A phenylalanine at the end of a helix sat at the centre of this site on small ribosomal subunit protein bS6c, with serines, asparagines and lysines around it. The binder was an antibody Fv, numbered here sequentially along each chain. All structures and binding outcomes were computed, and none was measured.

Target: MSTTIKYEMMILLTEEFNDNELKTWAFNYAKALRKLNASEISVISRGKRDLSYEIANQKRGNFIQISFSSIPKYIENFSSSLKFDSNVLRFLVLNKTNNVKKF

Starting Fv: VH: QITLKESGPTLVKPTQTLTLTCTFSGFSLSDGVFNISWIRQPPGKALEWLALIKSTDRKFNNPSLKSRLTVTKDTSKNQVVLTMTNMDPVDTATYYCARLEYQGIFAYWGQGTLVTVSS VL: DIQMTQSPSSLSTSVGDRVTITCRASQGVSSALAWYQQKPGKAPKLLIYEADTLLSGVASRFSGSGSGTDFTFTISSLQPEDVATYFCQQWGSTSLTFGQGTKLEIK

Predicted complex (target, then binder):
Amino acid sequence: MSTTIKYEMMILLTEEFNDNELKTWAFNYAKALRKLNASEISVISRGKRDLSYEIANQKRGNFIQISFSSIPKYIENFSSSLKFDSNVLRFLVLNKTNNVKKF
Amino acid sequence: QITLKESGPTLVKPTQTLTLTCTFSGFSLSDGVFNISWIRQPPGKALEWLALIKSTDRKFNNPSLKSRLTVTKDTSKNQVVLTMTNMDPVDTATYYCARLEYQGIFAYWGQGTLVTVSS
Amino acid sequence: DIQMTQSPSSLSTSVGDRVTITCRASQGVSSALAWYQQKPGKAPKLLIYEADTLLSGVASRFSGSGSGTDFTFTISSLQPEDVATYFCQQWGSTSLTFGQGTKLEIK
């Protein structure tokens, strides 16, 4: 019996993306999440913001929040795609749900 | 057009340290984002991912080899350098550098350099 | 690590024949799978990514399918220039792993 966990990811992307590239990036990763049987997928741009220190010689970055529900074993697959993506400067994964709650 | 070229010794003795250099043209390590990986292929065998370095200076090594591998970049020379310690005859392989695109695909490869480890 | 197992390890067939190569992952990788062609003495060439997406400029006789653990690579009508080793590569785990390859020859 699988327990669905709500995840929230904050992803920092290269400042070099324009709006169309951000939309394409977001679409591709939402598609990847659907292939992992994730549900309640939400992608929100938090905008281009100044960084407190430079990353990859960039002083700004594009912040994307991705929220979704999935079983824990698939989070590794999705995180691996982010890990190897050159446009991803940093990412943070939060578990937004206490684990299983039985009725 | 993006090109990568590996350089370094072709013959190394057991226990020695191998240093290989990947030199880039068509893009700059000082501008923009990149993800550069080292991959080897022993004669007649499968490719083996060794290590990568991202433009953020984050580094990831193959866990089975991680104590032997160091990857660094030199942005002024437009180069990425692999250092592999304590070479053994089983490390004989063609060594490639390659650039990852988004996700984990290798779209740009160097021609490779054969490194032979023998007495 | 996710092991990638290809079948067959070698294949000899005729020009014009349909070629099918399979790749099985030890754990699910969703669609995080690519197919490469490698000719002797050359670096690999990317043909297909995301399991089924043909790279621009790659001949339409090449195709890929599958998701999860079972993936298939197909050449619809074998041409003489297709003699090579073909292998898969996954990125759905903490490390990148490659299949051992399928050597394709023409009778």

That phenylalanine, target F84, initially lay against VH L52, VH L100 and VL L96. VH K54 hydrogen-bonded to the nearby target backbone, while the VL loops reached target K35, N77 and S80. Each mutant was made from the running best, beginning with this Fv.

## Mutant 1: VH T56R

For VH T56R, binding was expected to be weaker than the starting design's. The CDR-H2 threonine had rested against target L89. The arginine variant could not be placed reliably, so there were no new contacts to explain the loss.

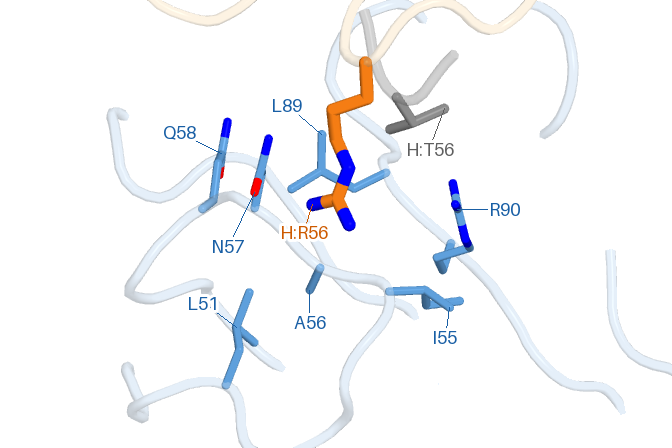
VH T56R near target I55 and L89, with the old side chain gray, the new one orange and target residues blue. Dashes in these pictures mark polar contacts in a single prediction; only those that persist from model to model count as bonds in the text.

## Mutant 2: VL S93V

Under VL S93V, predicted affinity hardly moved, and serine stayed. Both residues hydrogen-bonded to target S80 through the CDR-L3 backbone, which probably made the side chain unimportant. Elsewhere, VL S31 lost contact with target K35.

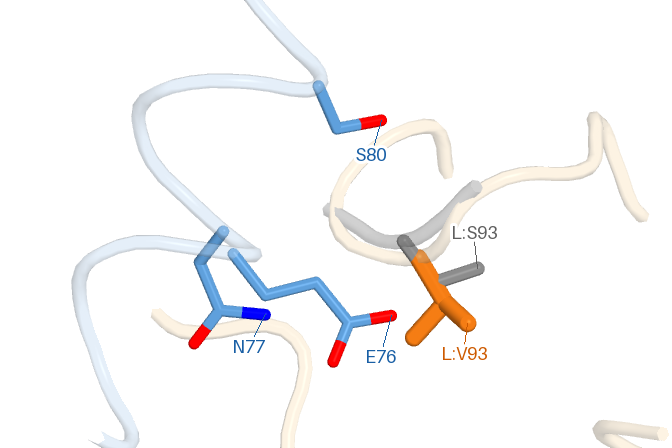
VL S93V beside target E76, N77 and S80.

## Mutant 3: VH N35S

According to the model, VH N35S left binding about the same. The CDR-H1 asparagine had bonded to the backbone of target F84 and touched target S86. Serine bonded to S86 instead, as did the VH E101 backbone. It looked like an even trade, and the running best was unchanged.

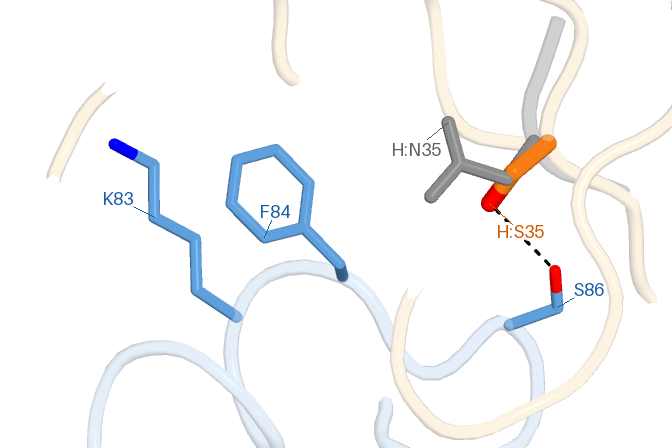
VH N35S with target K83, F84 and S86.

## Mutant 4: VH L100V

The VH L100V variant was expected to bind more strongly and became the running best. Leucine in CDR-H3 had pressed against target F84, whereas valine only grazed F84 and S86, and VH L52 also lost its F84 contact. These losses did not explain the gain, though a shorter side chain may have let the loop settle better.

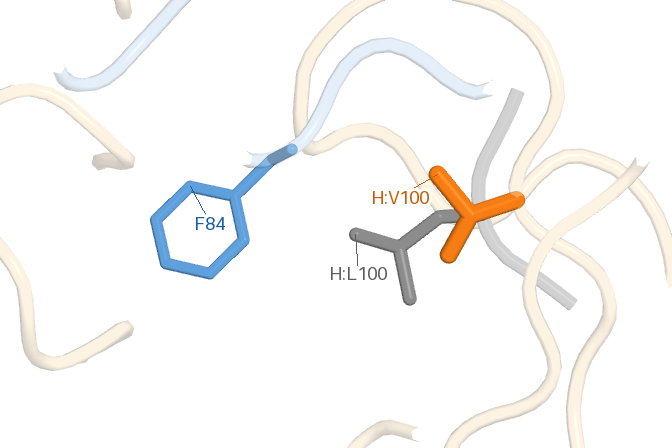
VH L100V next to target F84.

## Mutant 5: VL A32N

With VL A32N, predicted affinity rose, and the substitution was kept. Alanine in CDR-L1 had scarcely reached target S81. Asparagine hydrogen-bonded to both S81 and the backbone of target N77. Its amide can donate and accept hydrogen bonds, which apparently suited this polar helix face and outweighed the loss of VL S31's contact with target K35.

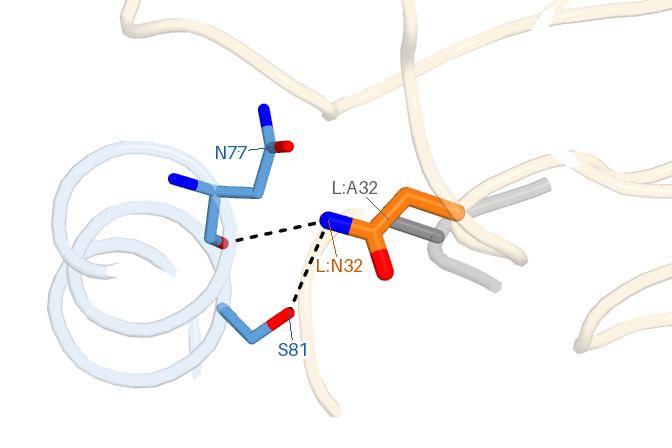
VL A32N with target N77 and S81.

## Mutant 6: VL S30G

In the model, VL S30G increased binding, so it was carried forward. The CDR-L1 serine had touched target L36, while glycine made a backbone hydrogen bond to target N77. VH Q103 gained a bond to target S81, and VL S31 returned to target K35. Glycine's backbone freedom plausibly improved the loop's fit.

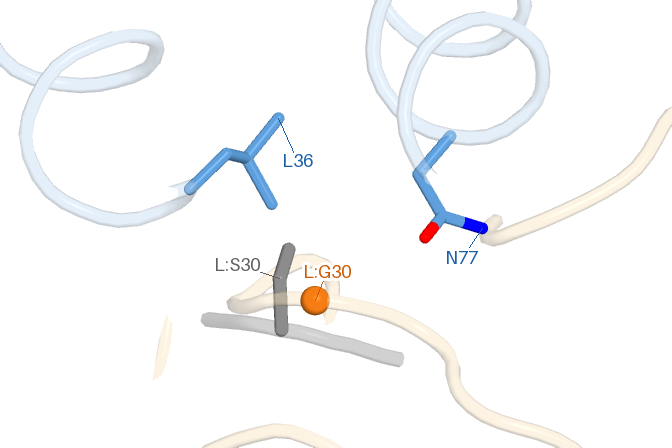
VL S30G near target L36 and N77.

## Mutant 7: VL V29Y

For VL V29Y, expected binding was far weaker than the running best's. Valine had only brushed target N77. Tyrosine made a backbone bond to it, but VL G28 and G30 lost theirs, and VH Q103 lost its bond to target S81. The bulky ring probably displaced CDR-L1.

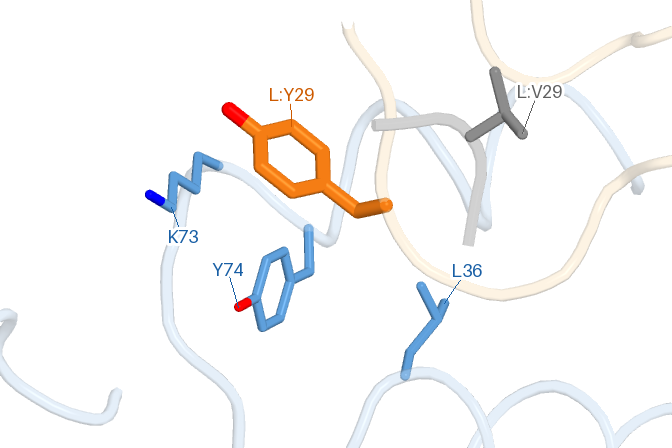
VL V29Y near target L36, K73 and Y74, with the old binder laid onto the new pose.

## Mutant 8: VL D52Y

Under VL D52Y, predicted affinity fell sharply. The CDR-L2 aspartate had formed a salt bridge with target K35, which neutral tyrosine cannot do. Lost charge pairing was a plausible cause, but the variant's modelled position was too uncertain to show what tyrosine did.

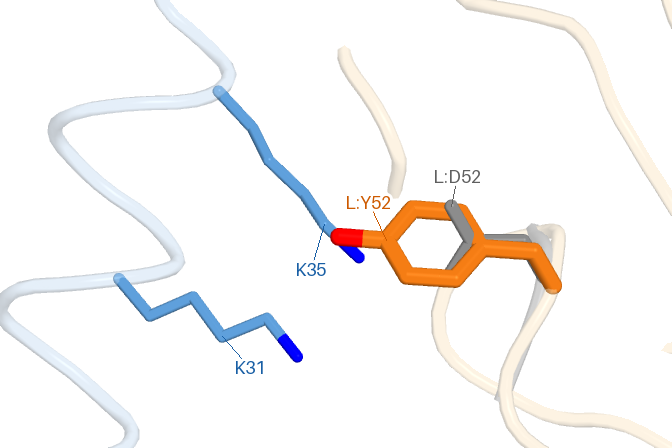
VL D52Y near target K31 and K35, with the variant laid onto the earlier design's pose.

## Mutant 9: VL N32H

The model had VL N32H greatly decreasing binding. Histidine kept the bond to the target N77 backbone but merely leaned on target S81, where asparagine had hydrogen-bonded. VH Q103 gained a bond to target Y29, yet VH E101 lost its backbone bonds to target S86 and VH Y102 stopped resting on target N28. The larger ring seemed to disturb CDR-H3 as well as its own site.

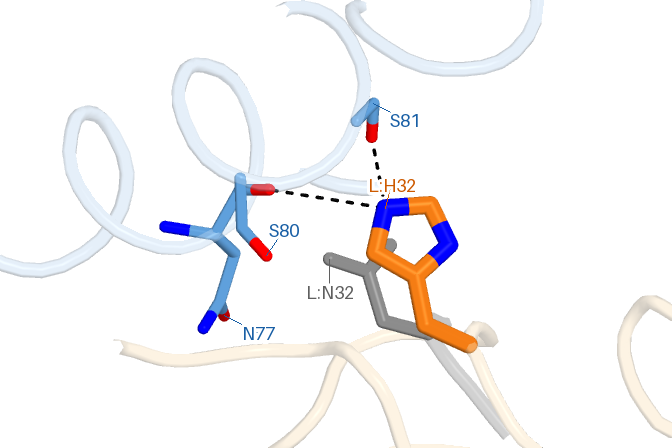
VL N32H beside target N77, S80 and S81.

## Mutant 10: VH N35S

For VH N35S, now alongside VH V100, VL N32 and VL G30, binding was expected to be stronger, making this the running best. Serine preserved asparagine's bond to the target F84 backbone and its contact with target S86.

The gains lay elsewhere. The backbones of VH V33 and E101 bonded to target E16 and N87 respectively, and VH K54 settled against target K83, although VL G28 lost its bond to target N77. Since the same substitution had been neutral earlier, the smaller side chain apparently helped only once the other loops had changed.

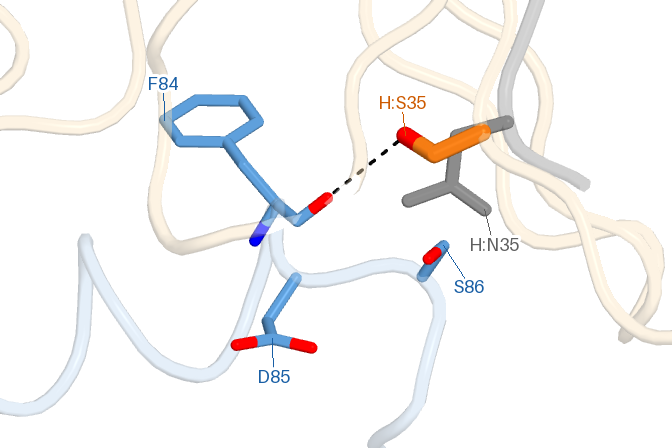
VH N35S with target F84, D85 and S86.

## Mutant 11: VL N32Y

With VL N32Y, computed affinity went down. Tyrosine lay against target L36, N77, F78 and S81 but made none of asparagine's hydrogen bonds. VL G28 regained its bond to target N77, while VH Q103 lost its bond to target S81 and VL W91 its bonds to target S80 and S81. Broader contact seemed a poor exchange for that polar network.

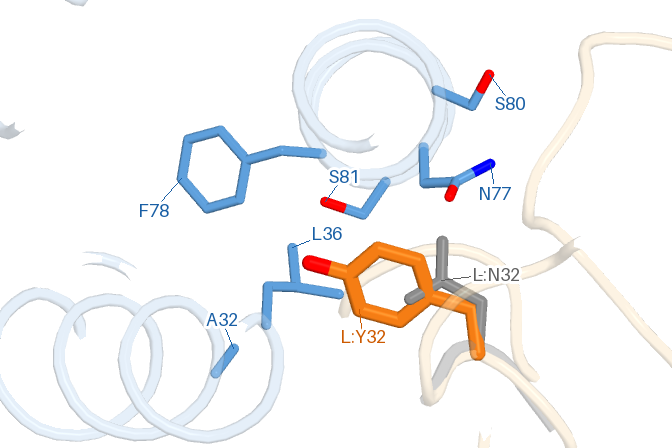
VL N32Y among target L36, N77, F78 and S81.

## Mutant 12: VL E50A

According to the model, VL E50A decreased binding. The CDR-L2 glutamate had lain along target A32 and K35 and formed a salt bridge with the lysine. Alanine kept only the backbone bond to K35, and VH Y102 lost its hold on target N28 and Y29. Both charge and reach probably mattered.

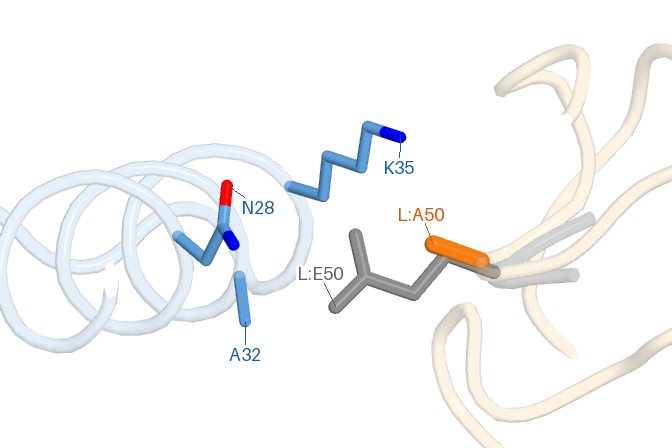
VL E50A near target N28, A32 and K35.

## Mutant 13: VH Q103S

For VH Q103S, expected binding was on par with the running best's, and glutamine stayed. Serine retained the CDR-H3 backbone bonds to target Y29 and D85 and still bonded to target S81. That apparently sufficed, even though glutamine's packing was gone and VL E50 lost its target A32 contact and K35 salt bridge.

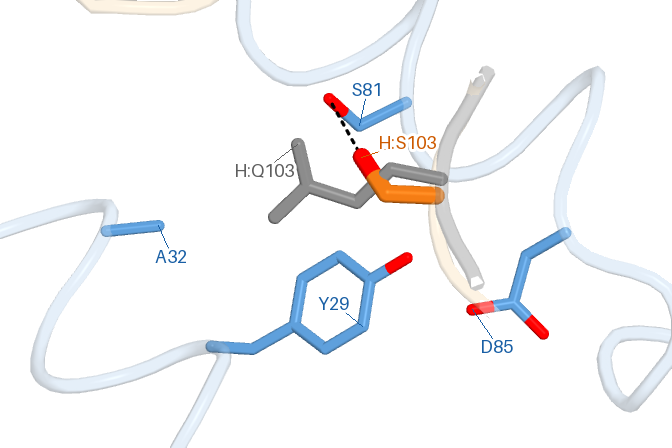
VH Q103S with target Y29, S81 and D85.

## Mutant 14: VH Y102G

Under VH Y102G, predicted affinity dropped steeply. Tyrosine had covered target N28 and Y29 and bonded to the N28 backbone, whereas glycine only skimmed target F84, D85 and S86. VH S35 switched its bond from target F84 to S86, VH K54 stopped leaning on target K83, and VL G28 regained its bond to target N77. Removing the ring likely cost CDR-H3 both an anchor and some rigidity.

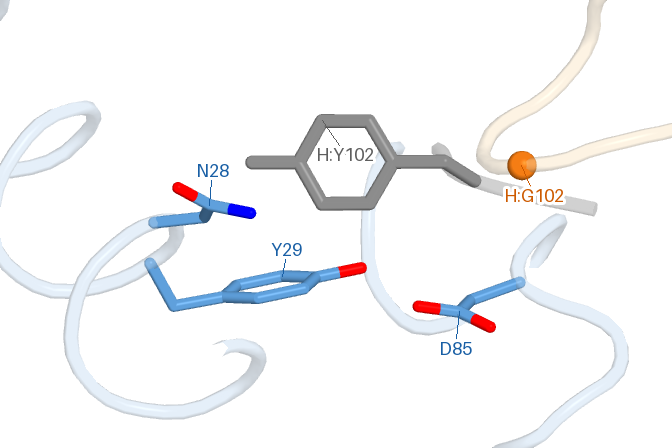
VH Y102G near target N28, Y29 and D85.

## Mutant 15: VH V100P

In the model, VH V100P reduced binding. Like valine, proline made only glancing contact with target F84 and S86. However, neighbouring VH E101 lost backbone bonds to target S86 and N87, and VH S35 lost its bond to target F84, while VH V33 gained contact with target N87. Proline's constrained backbone may have bent the loop unfavourably.

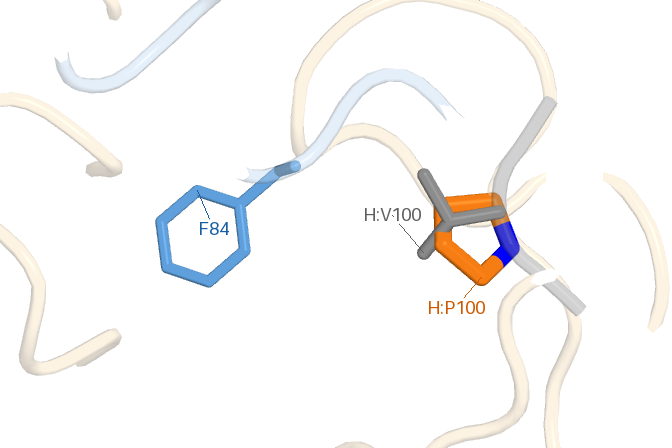
VH V100P next to target F84.

## The final design and what the target favoured

The overall best was mutant 10, combining VH N35S and L100V with VL S30G and A32N. It was predicted to bind far better than the start, and its interface was modelled with confidence.

Final Fv: VH: QITLKESGPTLVKPTQTLTLTCTFSGFSLSDGVFSISWIRQPPGKALEWLALIKSTDRKFNNPSLKSRLTVTKDTSKNQVVLTMTNMDPVDTATYYCARVEYQGIFAYWGQGTLVTVSS VL: DIQMTQSPSSLSTSVGDRVTITCRASQGVGSNLAWYQQKPGKAPKLLIYEADTLLSGVASRFSGSGSGTDFTFTISSLQPEDVATYFCQQWGSTSLTFGQGTKLEIK

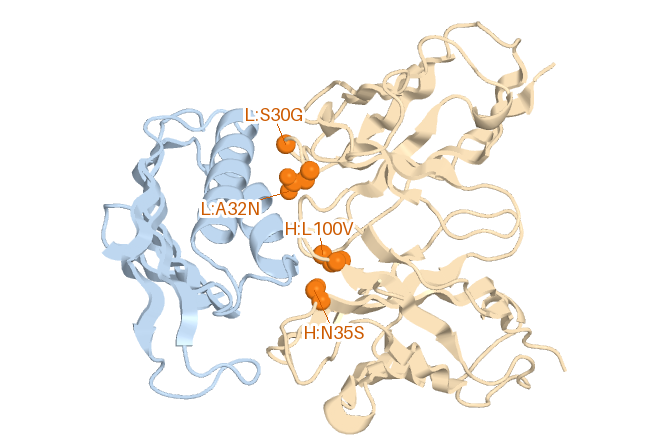
The final complex, with the target pale blue, the binder pale orange and side chains that differ from the start as orange spheres.

The predictions favoured a hydrophobic cradle for target F84, formed by VH L52, VH F60, VL W91 and VL L96, with VH K54 bonding to the adjacent target backbone. Those positions were never varied. Among those that were, the model preferred an aromatic VH Y102 against target N28 and Y29, acidic VL E50 and D52 at target K35, and a compact amide at VL N32 bridging target N77 and S81.

Smaller residues were favoured at VL G30, VH V100 and, in the later background, VH S35. VL 93 and VH 103 tolerated substitutions that preserved their hydrogen bonds. The predictions argued against rings at VL 29 or 32, removing either CDR-L2 acid, arginine at VH 56, proline at VH 100 and glycine at VH 102.